# Reading a minibinder's interface with pseudoazurin

The starting design is a 91-residue minibinder that rests its third and fourth helices, and the loop after helix 3, against pseudoazurin from *Pseudovibrio*. All structures and binding effects here are computed and would need checking by experiment.

Target sequence: MKRILSTLLVSVLMAGGALAGEGKTYSVNQVTDASANTPSHMFRFEPDLLEVPLGATVKFDNFDGNHTVISIKKMTPDGGPKFKFSKMSPDRNVTFDTPGIYGVTCGIHGRFGMAMIIKVGEDSAEDLEGARSVVPGGRMGTKISQILDQLESK

Starting binder: VSELENYIDYDASSPKEQRVADRFAAARLRYLGASSLADLSEDQLEQVINDSSGLADIARYYPDLSEDEALKEYVSYVAPAYGDPALLRIV

In silico complex, binder last:
């Protein structure tokens, strides 16, 4: 019985499963909600927590043209992508080939609390503790801490 | 600061938005010891542009605020992040 060929097929399927995650694009909307009562609710990422597999691509949609995108350097896994998009950047895609917890903000509106977390792959207690140790100050940090609390409670 | 129009879409802003952005940029230059935006490092200039844009948004979306109220409102958001008490004196 040629189980060696079946084993190679299983290995290919497992590799194919990893490759299937690499082609998927996830969208994040950058929102200005003029009906909001406070600036902290007016300027947001939607969703503000995004969990993606390793190799996923994230697209930052800026339909109202009001927002930038900045990776939070201290909250970026070693070897992970660092990125910065202007309001008018024609390509606002990032592919995540390094697992971990990524902090992201708007350069203009981060001071009001416009921030999000992208979790790439499986997190660990060490990954969560690492992210908490580098949470920024101000309303950006308050927002990020709330999102990390959500992630930890899962 | 009238030279701010070289860096943002100044002409799409109301006169009030322009005035508050100019007042903040001027105060920021004074704090940094600079005489013009051209004297700033790339990182400093980016911060002034982003602050001026954020302040203009406060004036735009909360039009009942006076200029002084808009400046105070904006500073309440940035002072904790900068940790700089001199920003509280701008207003």

Binder helix 3 lies along the target's G107–H109 loop and forms salt bridges with target K84 and R111. Helix 4 meets the target's helical residues P39, R111, F112 and R139. This design is the first baseline, and any mutant that improves on the baseline takes its place.

## 1. N50D

Binder N50, in helix 3, touches target G107 and I108 and hydrogen-bonds to the G107 backbone. If the budget covers only improvements, does N50D qualify?

Prediction: It qualifies; computed binding rises, and N50D is kept. D50 retains both neighbours without the hydrogen bond, while binder Y62 gains a bond to the target's T38 backbone. The local contacts do not explain the gain.

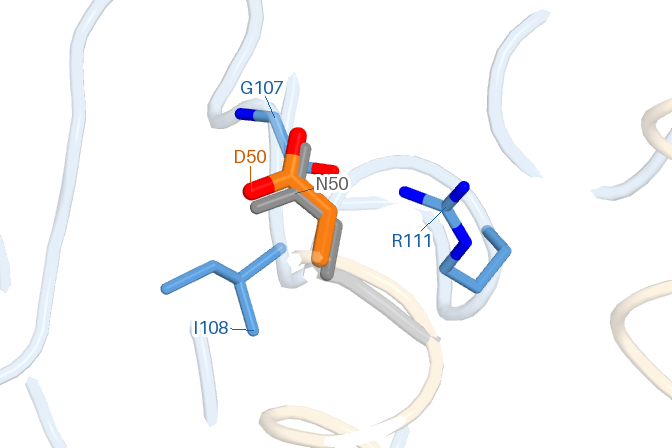
N50D, with the old side chain gray, the new one orange, and target G107, I108 and R111 blue. The close-ups each come from a single predicted structure, whose polar contacts are dashed; the text goes by what most predictions agree on, which may be fewer bonds.

## 2. Y62F and Y82E

Binder loop residue Y62 touches target N37, T38, P39 and M42, while Y82 in helix 4 hydrogen-bonds to target R111. Does Y62F with Y82E improve on the baseline?

Prediction: Yes, and both replacements carry forward. F62 keeps its packing without the hydroxyl's bond to target T38, and E82 forms a salt bridge with target R111. Charge pairing plausibly helps, but neither replacement is tested alone.

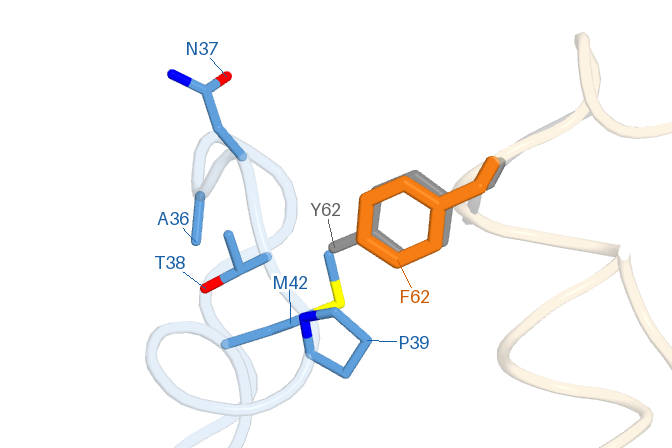
Y62F beside target A36, N37, T38, P39 and M42.

## 3. D50H and Y77I

Binder D50 meets target G107 and I108, and Y77 in helix 4 lies against target R111, F112 and R139. Does D50H with Y77I strengthen or weaken binding?

Prediction: It is expected to weaken it, so the baseline stands. H50 hydrogen-bonds to the target's G107 backbone, while I77 touches target P39 and F112 but neither arginine. Losing the broad aromatic ring may be the cost, though H50 could contribute.

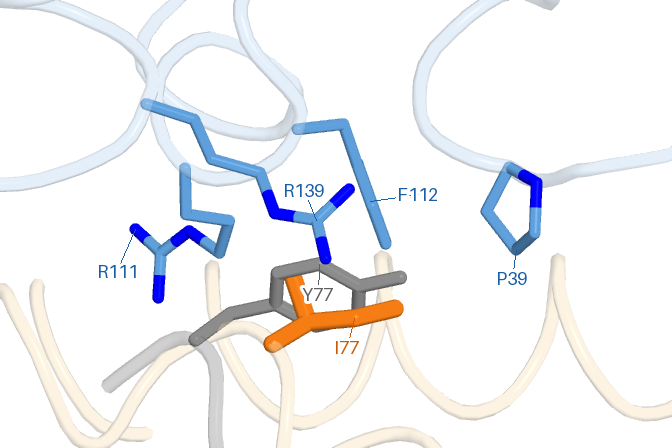
Y77I with target P39, R111, F112 and R139.

## 4. D50N

Binder D50 rests against target G107 and I108. Should a return to asparagine, D50N, be avoided?

Prediction: Not necessarily; it is about neutral, and the baseline keeps D50. N50 touches the same residues, suggesting that a negative charge here matters little in this background.

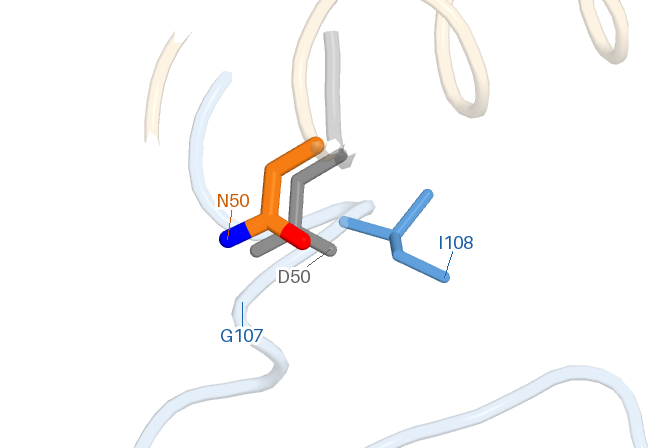
D50N beside target G107 and I108.

## 5. Y61F

Binder Y61, in helix 3, nestles among target T32, A34, M42 and F43. Does Y61F earn a place on an improvements-only budget?

Prediction: It does not; modelled binding is flat, and Y61 stays. F61 keeps the same neighbours, so the ring probably matters more than the hydroxyl on this largely nonpolar patch.

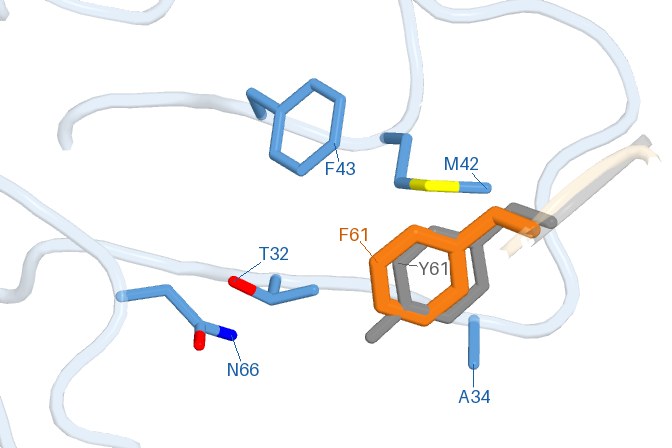
Y61F among target T32, A34, M42, F43 and N66.

## 6. L87I

Binder L87, in helix 5, makes no lasting contact with the target. Is L87I an advance on the baseline?

Prediction: No, the two are roughly equal, and L87 stays. I87 also lacks stable target contacts, which probably explains why this conservative replacement matters so little.

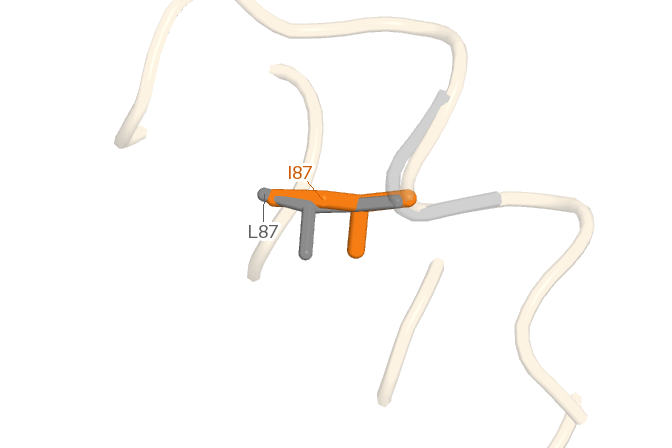
L87I, with no target residue near enough to show.

## 7. F62K and Y77M

Binder F62 covers target N37, T38, P39 and M42, and Y77 meets target R111, F112 and R139. Does F62K with Y77M tighten or loosen binding?

Prediction: It is expected to loosen it greatly, and neither replacement is kept. K62 only grazes its patch, whereas M77 contacts target P39, F112 and R139, bonding to the last through its own backbone. A charged lysine likely suits the proline and methionine surface poorly, but two rings disappear together, so the blame cannot be divided.

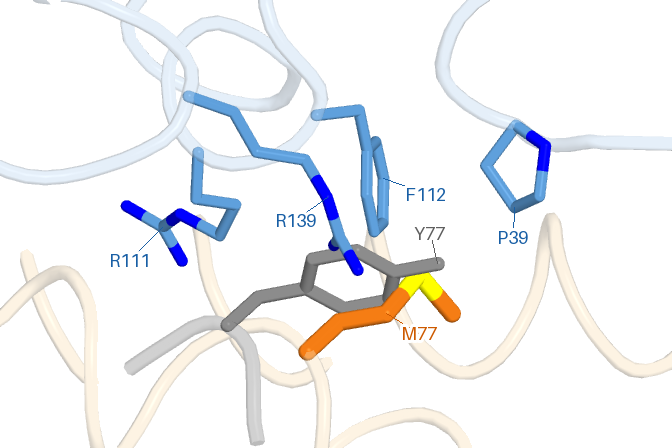
Y77M with target P39, R111, F112 and R139.

## 8. S53E and P80E

Binder S53, in helix 3, touches target I108, and P80, in helix 4, brushes target G137 and G138. Should S53E with P80E be avoided?

Prediction: Not necessarily; the pair is neutral and leaves the baseline unchanged. E53 forms a salt bridge with target K87, and E80 with target R139. Such bridges may only repay the cost of pulling charged groups away from water.

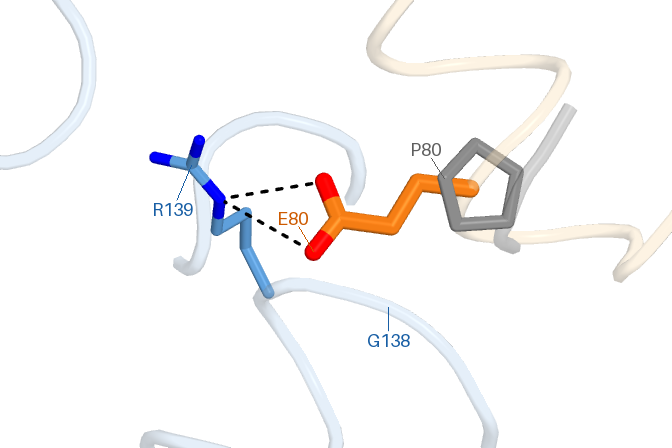
P80E beside target G138 and R139.

## 9. D50N and P80E

Binder D50 contacts target G107 and I108, while P80 skims target G137 and G138. With funds only for gains, does D50N with P80E qualify?

Prediction: It does not; computed binding is level, and the baseline holds. N50 touches only target G107, and E80 again pairs with target R139. That extra bridge appears to add little in either combination.

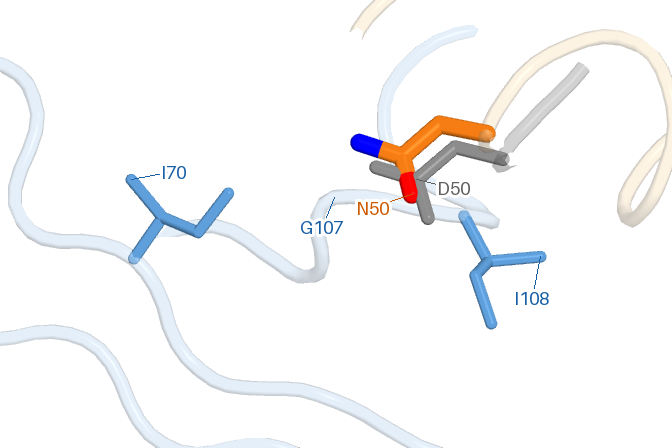
D50N with target I70, G107 and I108.

## 10. S13Y and I58L

Binder loop residue S13 has no consistent target contact, while I58, in helix 3, touches target P39 and F112. Is S13Y with I58L an improvement?

Prediction: Yes, and this mutant becomes the baseline. Y13 just brushes target K87, L58 rests on target F112, and binder Y74 and A81 gain contact with target R111. Leucine may let the helices settle more snugly, though neither replacement can be credited alone.

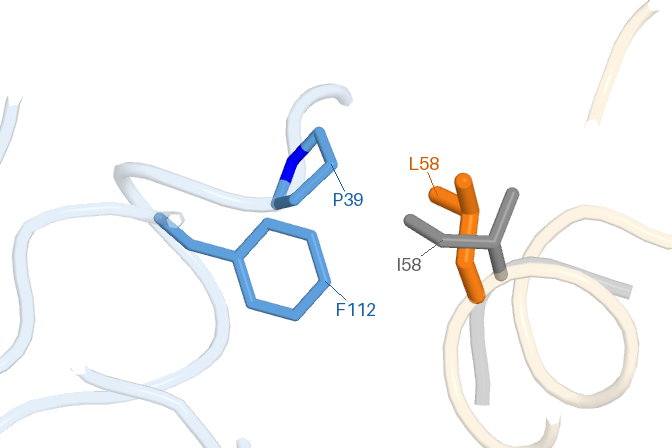
I58L beside target P39 and F112.

## 11. G54F and V78Y

Binder G54, in helix 3, lightly touches target I108 and F112, and V78, in helix 4, leans on target R111. Does G54F with V78Y strengthen or weaken binding?

Prediction: Modelled binding weakens sharply, and the mutant is set aside. It has no reliable placement on the target, so its contacts cannot be read. Two bulky rings may overcrowd a space that fits small residues.

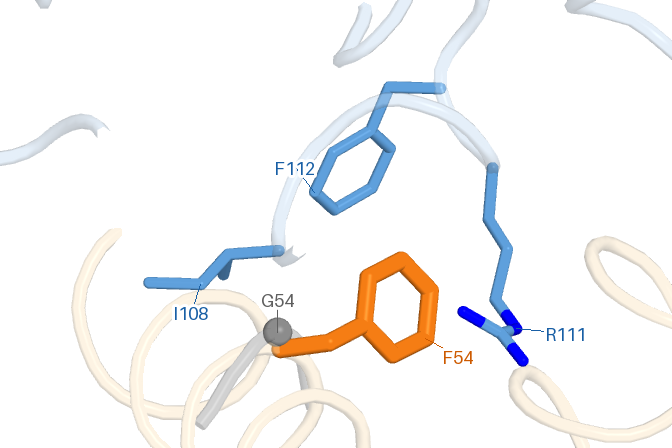
G54F with target I108, R111 and F112.

## 12. V78Q

Binder V78 holds a compact nonpolar side chain against target R111. Should V78Q be avoided?

Prediction: Yes, computed binding drops steeply, so V78 stays. Q78 scarcely reaches target R111, and binder L58 and A81 lose contact with target F112 and R111, respectively. The longer, polar glutamine probably unsettles the surrounding packing.

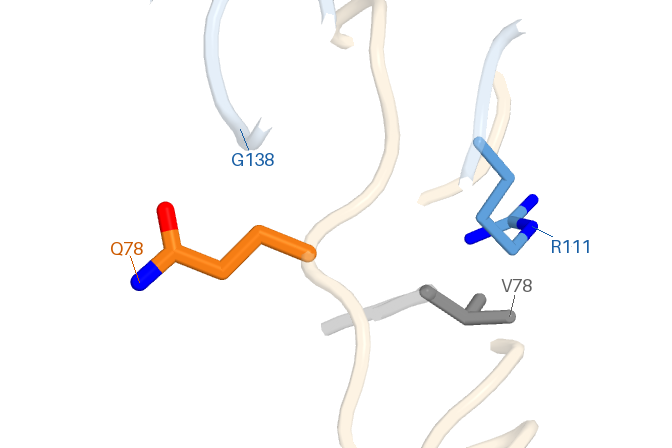
V78Q beside target R111 and G138.

## 13. D50P

Binder D50 sits within helix 3, against target G107 and I108. Is D50P worth funding as an improvement?

Prediction: It is not; expected binding falls far below the baseline, which keeps D50. No trustworthy bound arrangement emerges. Proline lacks the backbone NH that helical hydrogen bonds use, so it may distort this interface helix.

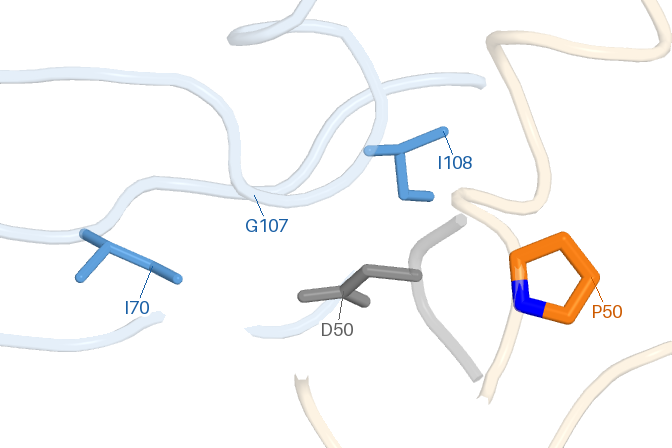
D50P laid onto the earlier design's pose, with target I70, G107 and I108.

## 14. Y61S and Y77I

Binder Y61 contacts target T32, A34, M42 and F43 and hydrogen-bonds to target N66. Binder Y77 meets target R111, F112 and R139. Does Y61S with Y77I improve on the baseline?

Prediction: No, it is a step backward, and both tyrosines stay. S61 reaches only target M42, while I77 keeps the tyrosine's partners. Lost packing at position 61 is a plausible cause, but Y77I also appears in an earlier losing mutant.

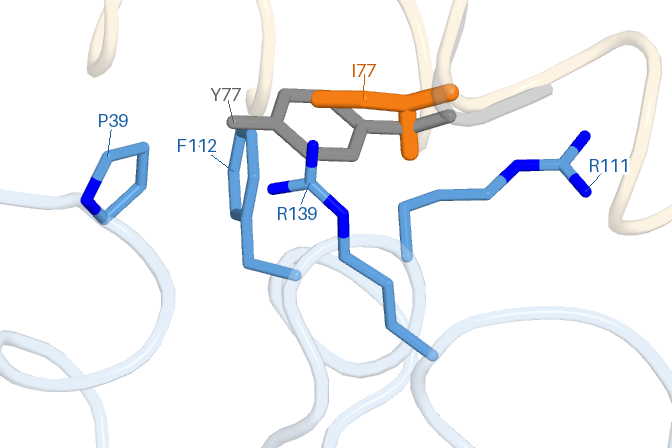
Y77I among target P39, R111, F112 and R139.

## 15. L58A and E82D

Binder L58 rests on target F112, and E82 both lies against and pairs with target R111. Does L58A with E82D strengthen or weaken binding?

Prediction: It is expected to weaken it greatly, and the baseline stands. A58 hardly reaches target F112, and D82 keeps the salt bridge but loses the packing. Shortening both side chains probably leaves gaps, though their separate effects are unknown.

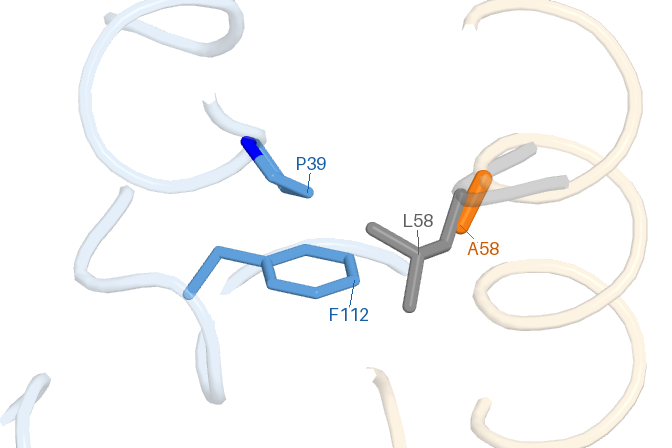
L58A beside target P39 and F112.

## What this target wants

The best design is mutant 10, which carries S13Y, N50D, I58L, Y62F and Y82E and is predicted to bind far better than the start.

Final binder: VSELENYIDYDAYSPKEQRVADRFAAARLRYLGASSLADLSEDQLEQVIDDSSGLADLARYFPDLSEDEALKEYVSYVAPAEGDPALLRIV

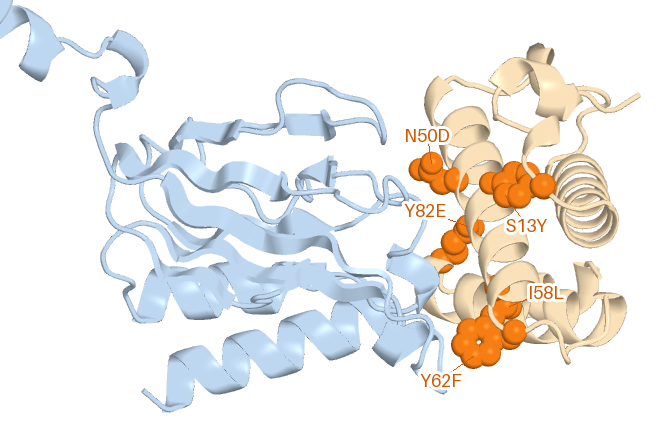
The final complex, with the target pale blue, the binder pale orange, and side chains that differ from the start as orange spheres.

The predictions favor aromatic rings at binder positions 61 and 62, over the target patch around P39, M42 and F43, and at 77, against target R111, F112 and R139. They favor leucine at binder position 58 on target F112, and a compact valine at 78 against target R111, which also pairs with binder D51 and E82. Aspartate or asparagine suits binder position 50, beside target G107 and I108. Several of these preferences rest on paired replacements.

Extra salt bridges from binder positions 53 and 80 bring no predicted gain. The predictions argue against proline at 50, glutamine at 78, bulky rings at 54 and 78 together, shortening 58 and 82 together, and giving up the interface's aromatic rings.